Reading a nanobody's interface with ThiS

The binder covers a patch of the sulfur carrier protein ThiS made up of a short stretch of strand, one side of a helix, the loops beside them and the N-terminus. The binder is a nanobody, which reaches this patch with its three CDR loops and some framework residues.

Target sequence: MISIQINQTPVELVARCSVEEALRTVVQTQDGMALAVNGVVVPKSQWHQTLVAHGDELHLFRAVAGG

Starting nanobody: QVQLVESGGGLVQAGGSLRLSCAASGATSILIIMTWFRQAPGKEREFVAAVGSSGSFTTYLPSVKGRFTISRDNAKNTVYLQMSSLKPEDTAVYYCGGQLRYVPSSGAGRIYWGQGTQVTVSS

A model of the two together, with the target as the first chain:
Amino acid sequence: MISIQINQTPVELVARCSVEEALRTVVQTQDGMALAVNGVVVPKSQWHQTLVAHGDELHLFRAVAGG
Amino acid sequence: QVQLVESGGGLVQAGGSLRLSCAASGATSILIIMTWFRQAPGKEREFVAAVGSSGSFTTYLPSVKGRFTISRDNAKNTVYLQMSSLKPEDTAVYYCGGQLRYVPSSGAGRIYWGQGTQVTVSS
């Protein structure tokens, strides 16, 4: 079992998994969202292959075009 | 509301092979992470392998990588652990685990465990 934080909220995961699976345990949709893991932005195309580890800090935020 | 039942454990000689199965029932369409853990006598429960909802990722305990393969058949709601080149140190009770995705009515994804199946590897 591992524990991570998503937007400063503790999240328990049964095992190491991709960030995509981790997000699906706590949000209904990932559409329009961007992600940083430990302060580093992870492109959405990489979410399926980027694994979380115990203690990781994830920040999920709305992605906007042109800022 | 999910039940996980392991099967396929037993006694096997070192160097042998065994396939564990974990049948899921209930709200299985929302199981997104499936895993195998094991616990040997006098030891803490140890992660063995995990697989994502579409099979898009797998992770393994380093000491079993290359010998064990986790897979899932979503049509049968079943997760497998194919164990090869078994060693006496693989002797343990093997537990299947699963985690649901977020559901608005239930909130964050709950984690479920099976009762375990014994694997004994003799030299």
């Amino acid at each position: 079992m591992i524990s991570i934080q998503i937007n400063q909220t503790p999240v328990e995961l049964v095992a190491r998994c991709s960030v995509e699976e981790a997000l699906r345990t706590v949000v209904q949709t990932q559409d329009g969202m961007a992600l940083a893991v430990n302060g580093v932005v992870v492109p959405k195309s990489q979410w399926h292959q980027t694994l979380v580890a115990h203690g990781d800090e994830l920040h999920l935020f709305r992605a906007v075009a042109g800022g | 509301q999910v039940q996980l039942v392991e099967s396929g454990g037993g006694l096997v000689q070192a160097g042998g092979s065994l396939r564990l199965s974990c049948a899921a029932s209930g709200a299985t369409s929302i199981l997104i992470i499936m895993t195998w853990f094991r616990q040997a006598p006098g030891k803490e429960r140890e992660f063995v392998a995990a697989v994502g909802s579409s099979g898009s990722f797998t992770t393994y305990l380093p000491s079993v990588k290359g010998r064990f393969t986790i897979s899932r058949d979503n049509a049968k709601n079943t997760v497998y652990l194919q164990m090869s080149s078994l060693k006496p140190e693989d002797t343990a009770v093997y537990y299947c685990g699963g985690q649901l995705r977020y559901v608005p009515s239930s909130g964050a994804g709950r984690i479920y465990w099976g009762q375990g199946t014994q694997v004994t590897v003799s030299s």

Every structure and binding effect described here is inferred by computation, not observed in an experiment. Residues are numbered sequentially along each chain, not by an antibody scheme. Each mutant carries one swap in the nanobody and is compared with the parent, the best design so far.

1. Q: The nanobody's Y102, in CDR3, lies along target T25, V26, V27 and Q28, and its backbone hydrogen-bonds to that of R24. Would Y102W make the binder better? A: Probably not; predicted binding looks unchanged. Tryptophan keeps the same bond and neighbors, so the larger ring seems to fit without finding anything new to hold.

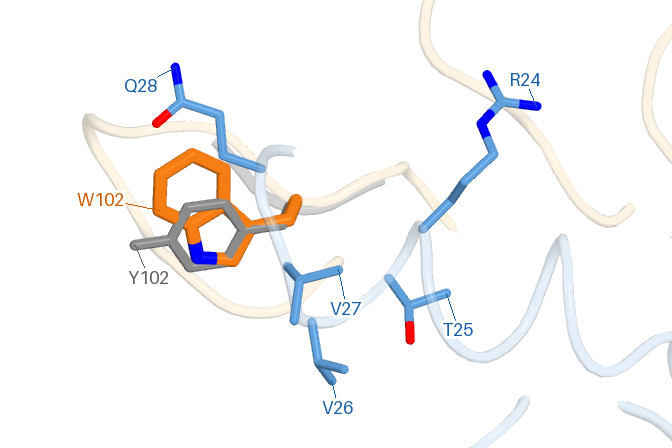
Y102W beside target R24 to Q28, with the old side chain gray, the new one orange and the target's residues blue. Dashes in these pictures mark polar contacts in a single prediction; the text counts only contacts that most of the models share.

2. Q: I32, in CDR1, rests against E21, R24 and T25 of the target helix. Is this binder improved by I32L? A: It appears not; modelled binding worsens. Leucine keeps R24 and T25 but loses E21. Elsewhere, binder S53 gains hydrogen bonds to E21, while binder T59 leaves target L51. The two side chains are the same size, so the helix probably suits isoleucine's shape better.

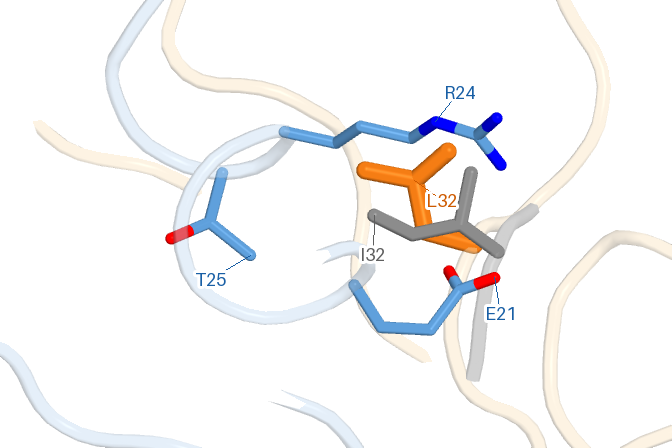
I32L with target E21, R24 and T25.

3. Q: L100, in CDR3, only grazes target T25. Is L100Y tolerated without loss of affinity? A: No, predicted affinity falls. The mutant cannot be placed reliably on the target. So slight an original contact explains little, though a bulky ring might disturb the loop itself.

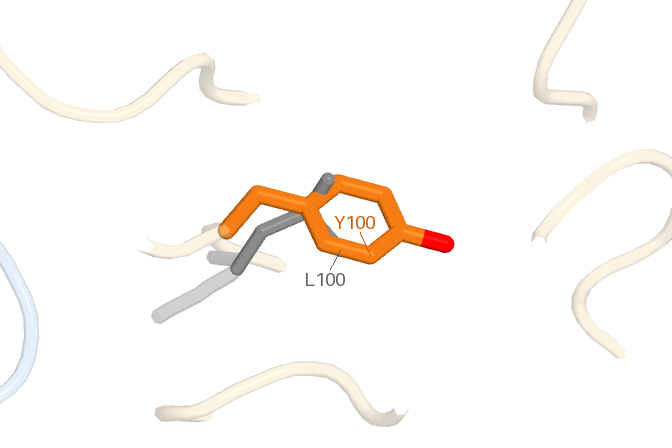
L100Y, with no target residue near enough to draw.

4. Q: I111, in CDR3, contacts target M1, E12 and V14. Is the I111L variant worth pursuing for binding? A: No, it is predicted to bind worse. Leucine still meets M1 and V14 but no longer E12. Moving the branch one carbon outward apparently loosens the fit against the strand.

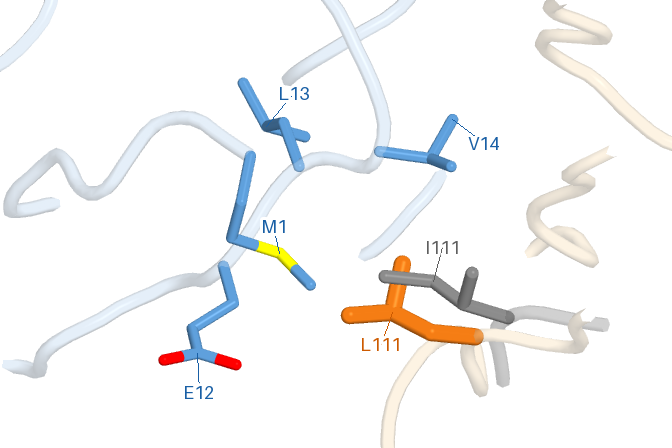
I111L with target M1, E12, L13 and V14.

5. Q: Y102 pairs its backbone with target R24 and lays its ring along T25 to Q28. Would Y102P make the binder better? A: Probably not; it looks far worse, and no dependable binding geometry emerges. Proline has no amide hydrogen and restricts the backbone, either of which could disrupt that pairing.

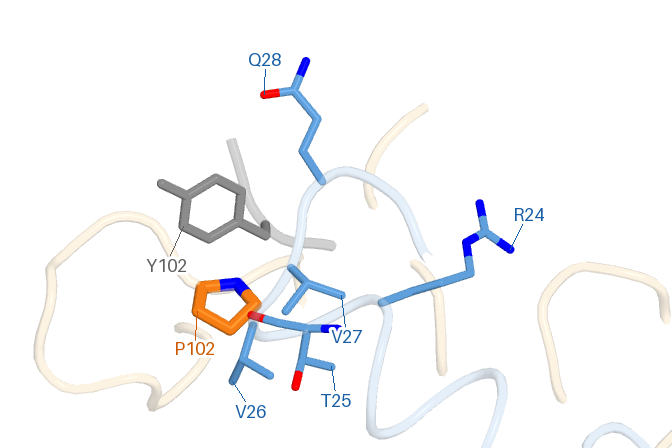
Y102P laid onto the parent's pose, with target R24 to Q28.

6. Q: Is this binder improved by Y102I, which puts an aliphatic side chain where tyrosine meets target R24 to Q28? A: It appears not; computed binding worsens sharply, and the mutant's position is uncertain. Isoleucine, unlike tyrosine or tryptophan, branches right beside the backbone, which may hinder the main chain's close approach to the target.

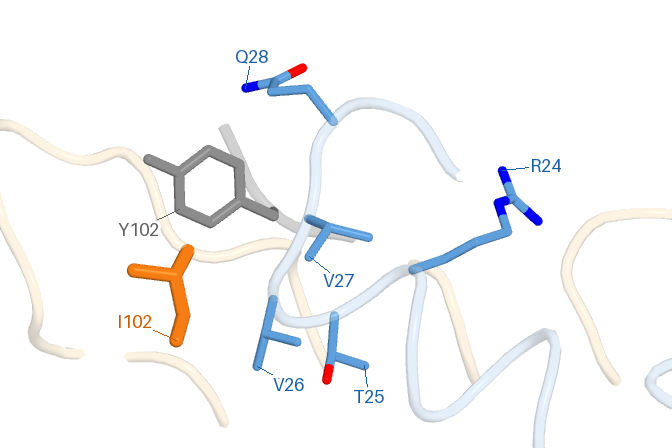
Y102I with target R24 to Q28.

7. Q: Is I32Y, at the CDR1 site touching target E21, R24 and T25, tolerated without loss of affinity? A: No, much of the predicted affinity is lost. The model finds no convincing complex. The space against the helix is probably too tight for an aromatic ring.

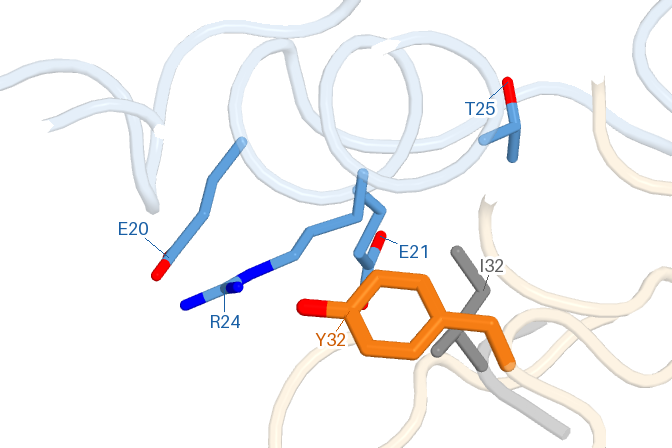
I32Y with target E20, E21, R24 and T25.

8. Q: I111 sits against target M1, E12 and V14. Is the I111T variant worth pursuing for binding? A: No, it is expected to bind far worse, and its placement is unresolved. Threonine keeps the early branch but is smaller and polar, likely a poor partner for methionine and valine. Taken with I111L, this suggests that shape and hydrophobicity both matter.

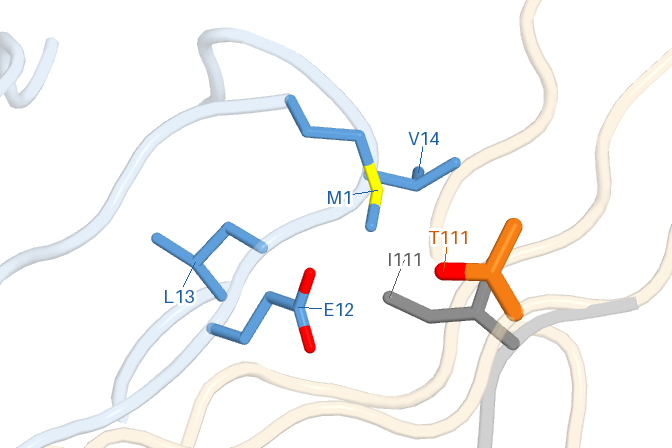
I111T laid onto the parent's pose, with target M1, E12, L13 and V14.

9. Q: Q99, in CDR3, hydrogen-bonds to the backbone of target E12 and V14 and touches L13, V14 and T25. Would Q99H make the binder better? A: Probably not; it looks much worse, with no trustworthy model of the complex. Glutamine's amide can donate and accept hydrogen bonds at the end of a flexible arm. Histidine is also polar, but its rigid ring probably cannot match that geometry.

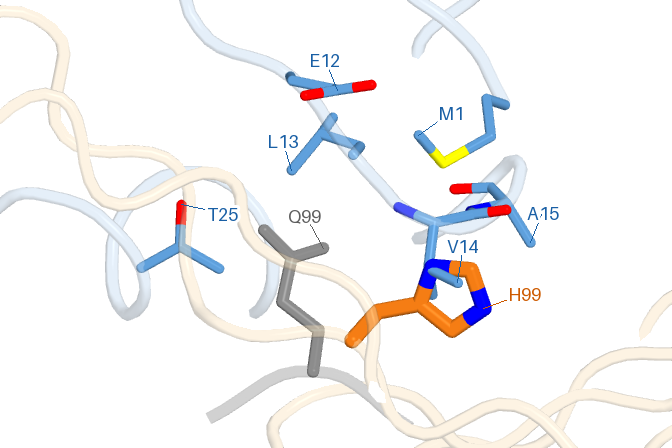
Q99H laid onto the parent's pose, with target residues including E12, L13, V14 and T25.

10. Q: Is this binder improved by Y102Q, which removes the ring lying along target T25 to Q28? A: It appears not; predicted binding stays about the same. The residue's backbone bond shifts from R24 to T25, and the ring's packing disappears. Binder S53 gains a hydrogen bond to E21 and R101 reaches Q28, while I33, T59 and W113 lose target E21, L51 and M1, respectively. The ring thus seems dispensable when a backbone bond survives and the interface can adjust.

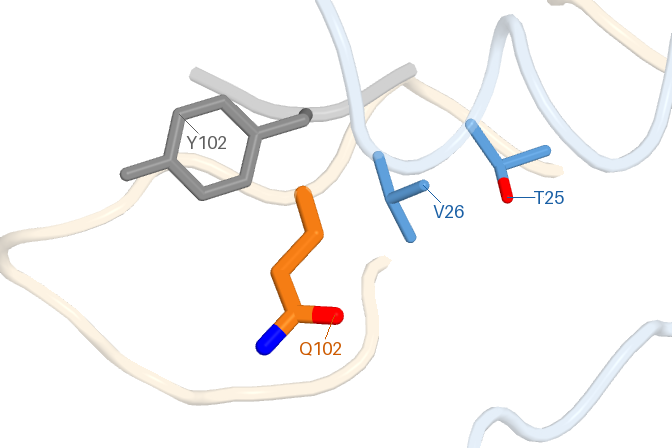
Y102Q with target T25 and V26, the parent laid onto the new pose.

11. Q: Is L100I, at the CDR3 position that just brushes target T25, tolerated without loss of affinity? A: Yes, and predicted affinity even improves. Isoleucine also hardly meets T25, while binder F57 loses target S18 and W113 loses M1, so contacts do not explain the gain. Perhaps isoleucine steadies the loop in a way that leucine and tyrosine do not. L100I is carried forward in the new parent.

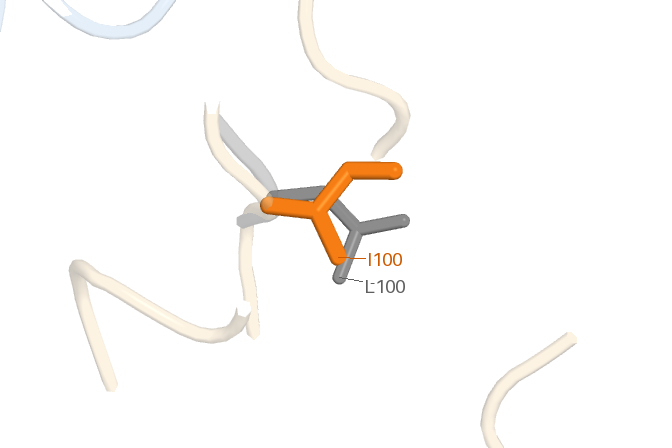
L100I, with no target residue close enough to show.

12. Q: G109, in CDR3, makes a backbone-to-backbone hydrogen bond with target T25. Is the G109A variant worth pursuing for binding? A: No, it is predicted to bind far worse and settles into no clear arrangement. Even a methyl group may crowd this close approach, or the loop may need backbone angles that only glycine adopts easily.

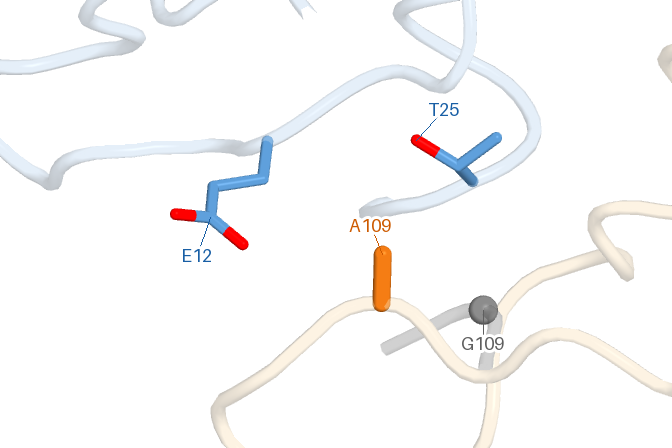
G109A with target E12 and T25.

13. Q: R101, in CDR3, holds its positive charge near that of target R24. Would R101I make the binder better? A: Probably not; modelled binding looks unchanged. Isoleucine removes the like-charge pairing and leans against R24. The repulsion may be weak to begin with, since long, flexible side chains can turn their charges toward water. The parent keeps R101.

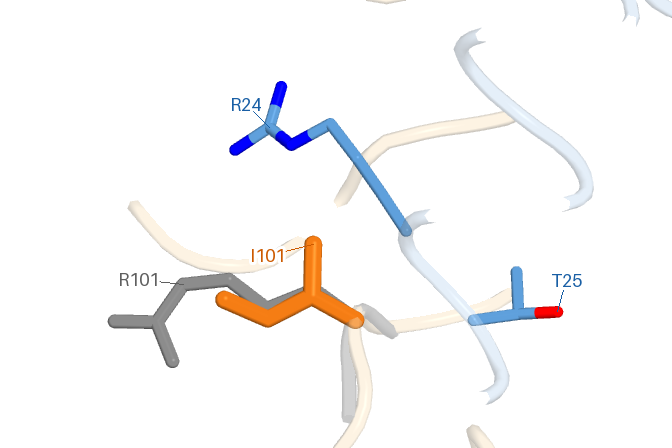
R101I with target R24 and T25.

14. Q: In the current parent, Y102 still bonds to the backbone of target R24 and touches V26, V27 and Q28. Is this binder improved by Y102P? A: It appears not; computed binding is far worse, and the docking is again unreliable. Proline's backbone constraints seem just as disruptive with isoleucine at position 100.

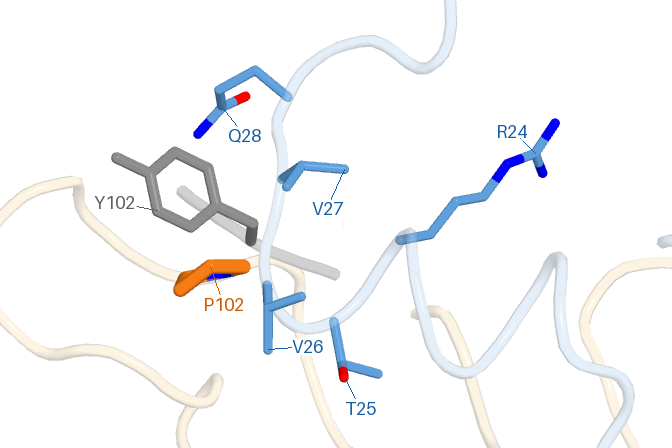
Y102P in the L100I parent, with target R24 to Q28.

15. Q: Is Y102F, which takes the hydroxyl off the ring beside target V26, V27 and Q28, tolerated without loss of affinity? A: Yes, with predicted affinity about unchanged. Phenylalanine retains those contacts and the backbone bond to R24, so the hydroxyl appears to contribute little. Tyrosine stays in the parent.

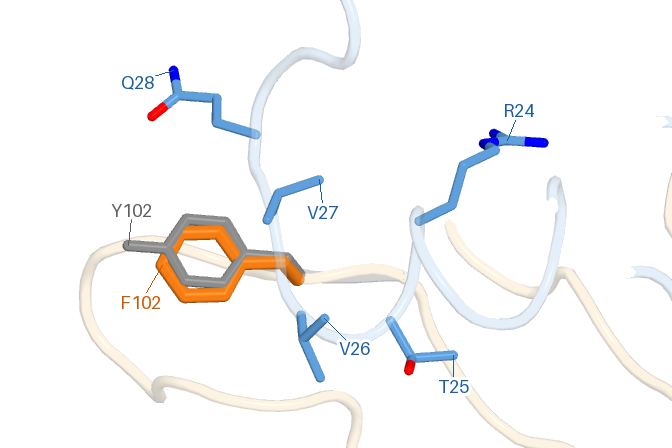
Y102F with target R24 to Q28.

16. Q: I32 now contacts target R24 and T25. Is the I32W variant worth pursuing for binding? A: No, it is expected to bind much worse, and no credible bound structure is found. As with tyrosine, the likely cause is too much bulk against the helix.

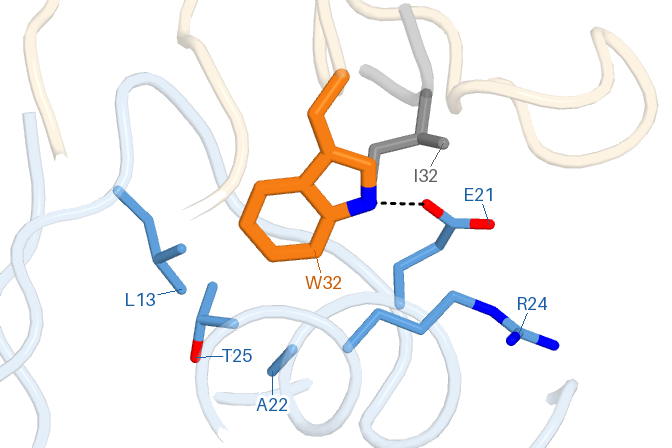
I32W with target L13, E21, A22, R24 and T25.

17. Q: F57, in CDR2, lies against target C17 and E21. Would F57L make the binder better? A: Probably, yes; predicted binding improves. Leucine contacts S18 and L51 instead, and binder I33 loses its contact with E21. A smaller aliphatic side chain may nestle beside the target's L51 more comfortably than a flat ring does. This swap is kept.

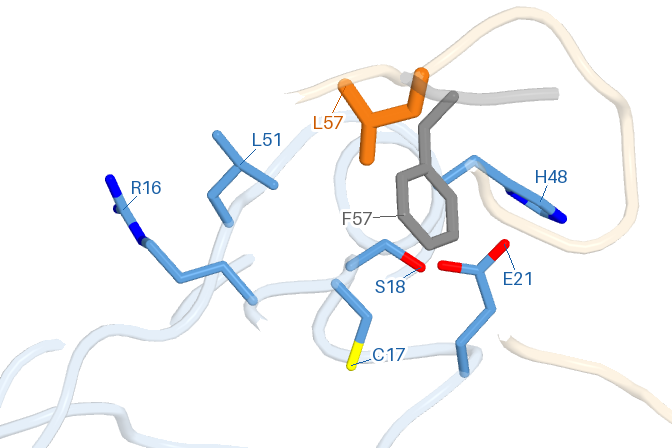
F57L with target residues including C17, S18, E21 and L51.

The best design overall combines L100I and F57L. It is predicted to bind far better than the starting nanobody, and its interface is modelled with confidence.

Final nanobody: QVQLVESGGGLVQAGGSLRLSCAASGATSILIIMTWFRQAPGKEREFVAAVGSSGSLTTYLPSVKGRFTISRDNAKNTVYLQMSSLKPEDTAVYYCGGQIRYVPSSGAGRIYWGQGTQVTVSS

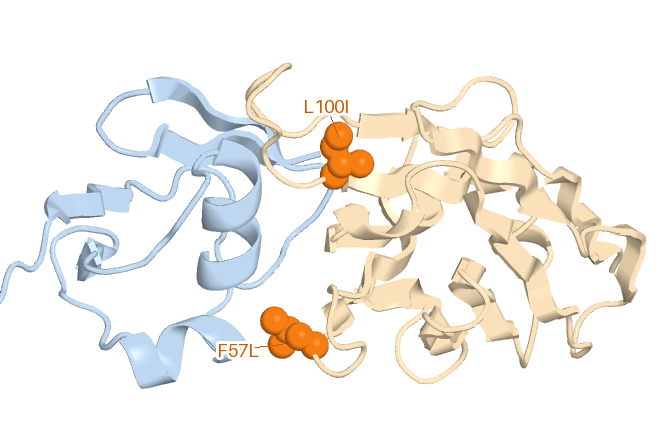
The final complex, with the target pale blue, the binder pale orange and the side chains changed by L100I and F57L as orange spheres.

What does this target want? The predictions favor a binder that hydrogen-bonds to its exposed backbone: glutamine at binder position 99 for E12 and V14, glycine at 109 for T25, and the main chain at 102 for R24. Position 102 accepts tyrosine, tryptophan, phenylalanine or glutamine, but proline and isoleucine are best avoided.

Around those bonds, the predictions favor compact hydrophobic side chains: isoleucine at 32 against R24 and T25, isoleucine at 111 against M1 and V14, leucine at 57 beside S18 and L51, and isoleucine at 100, despite its minimal contact. Binder S53 adds hydrogen bonds to E21 and R24, though no mutant tests it, and removing the charge at 101 brings no evident benefit. The models disfavor aromatic rings at 32, tyrosine at 100, histidine at 99, alanine at 109, threonine at 111, and even leucine in place of isoleucine at 32 or 111.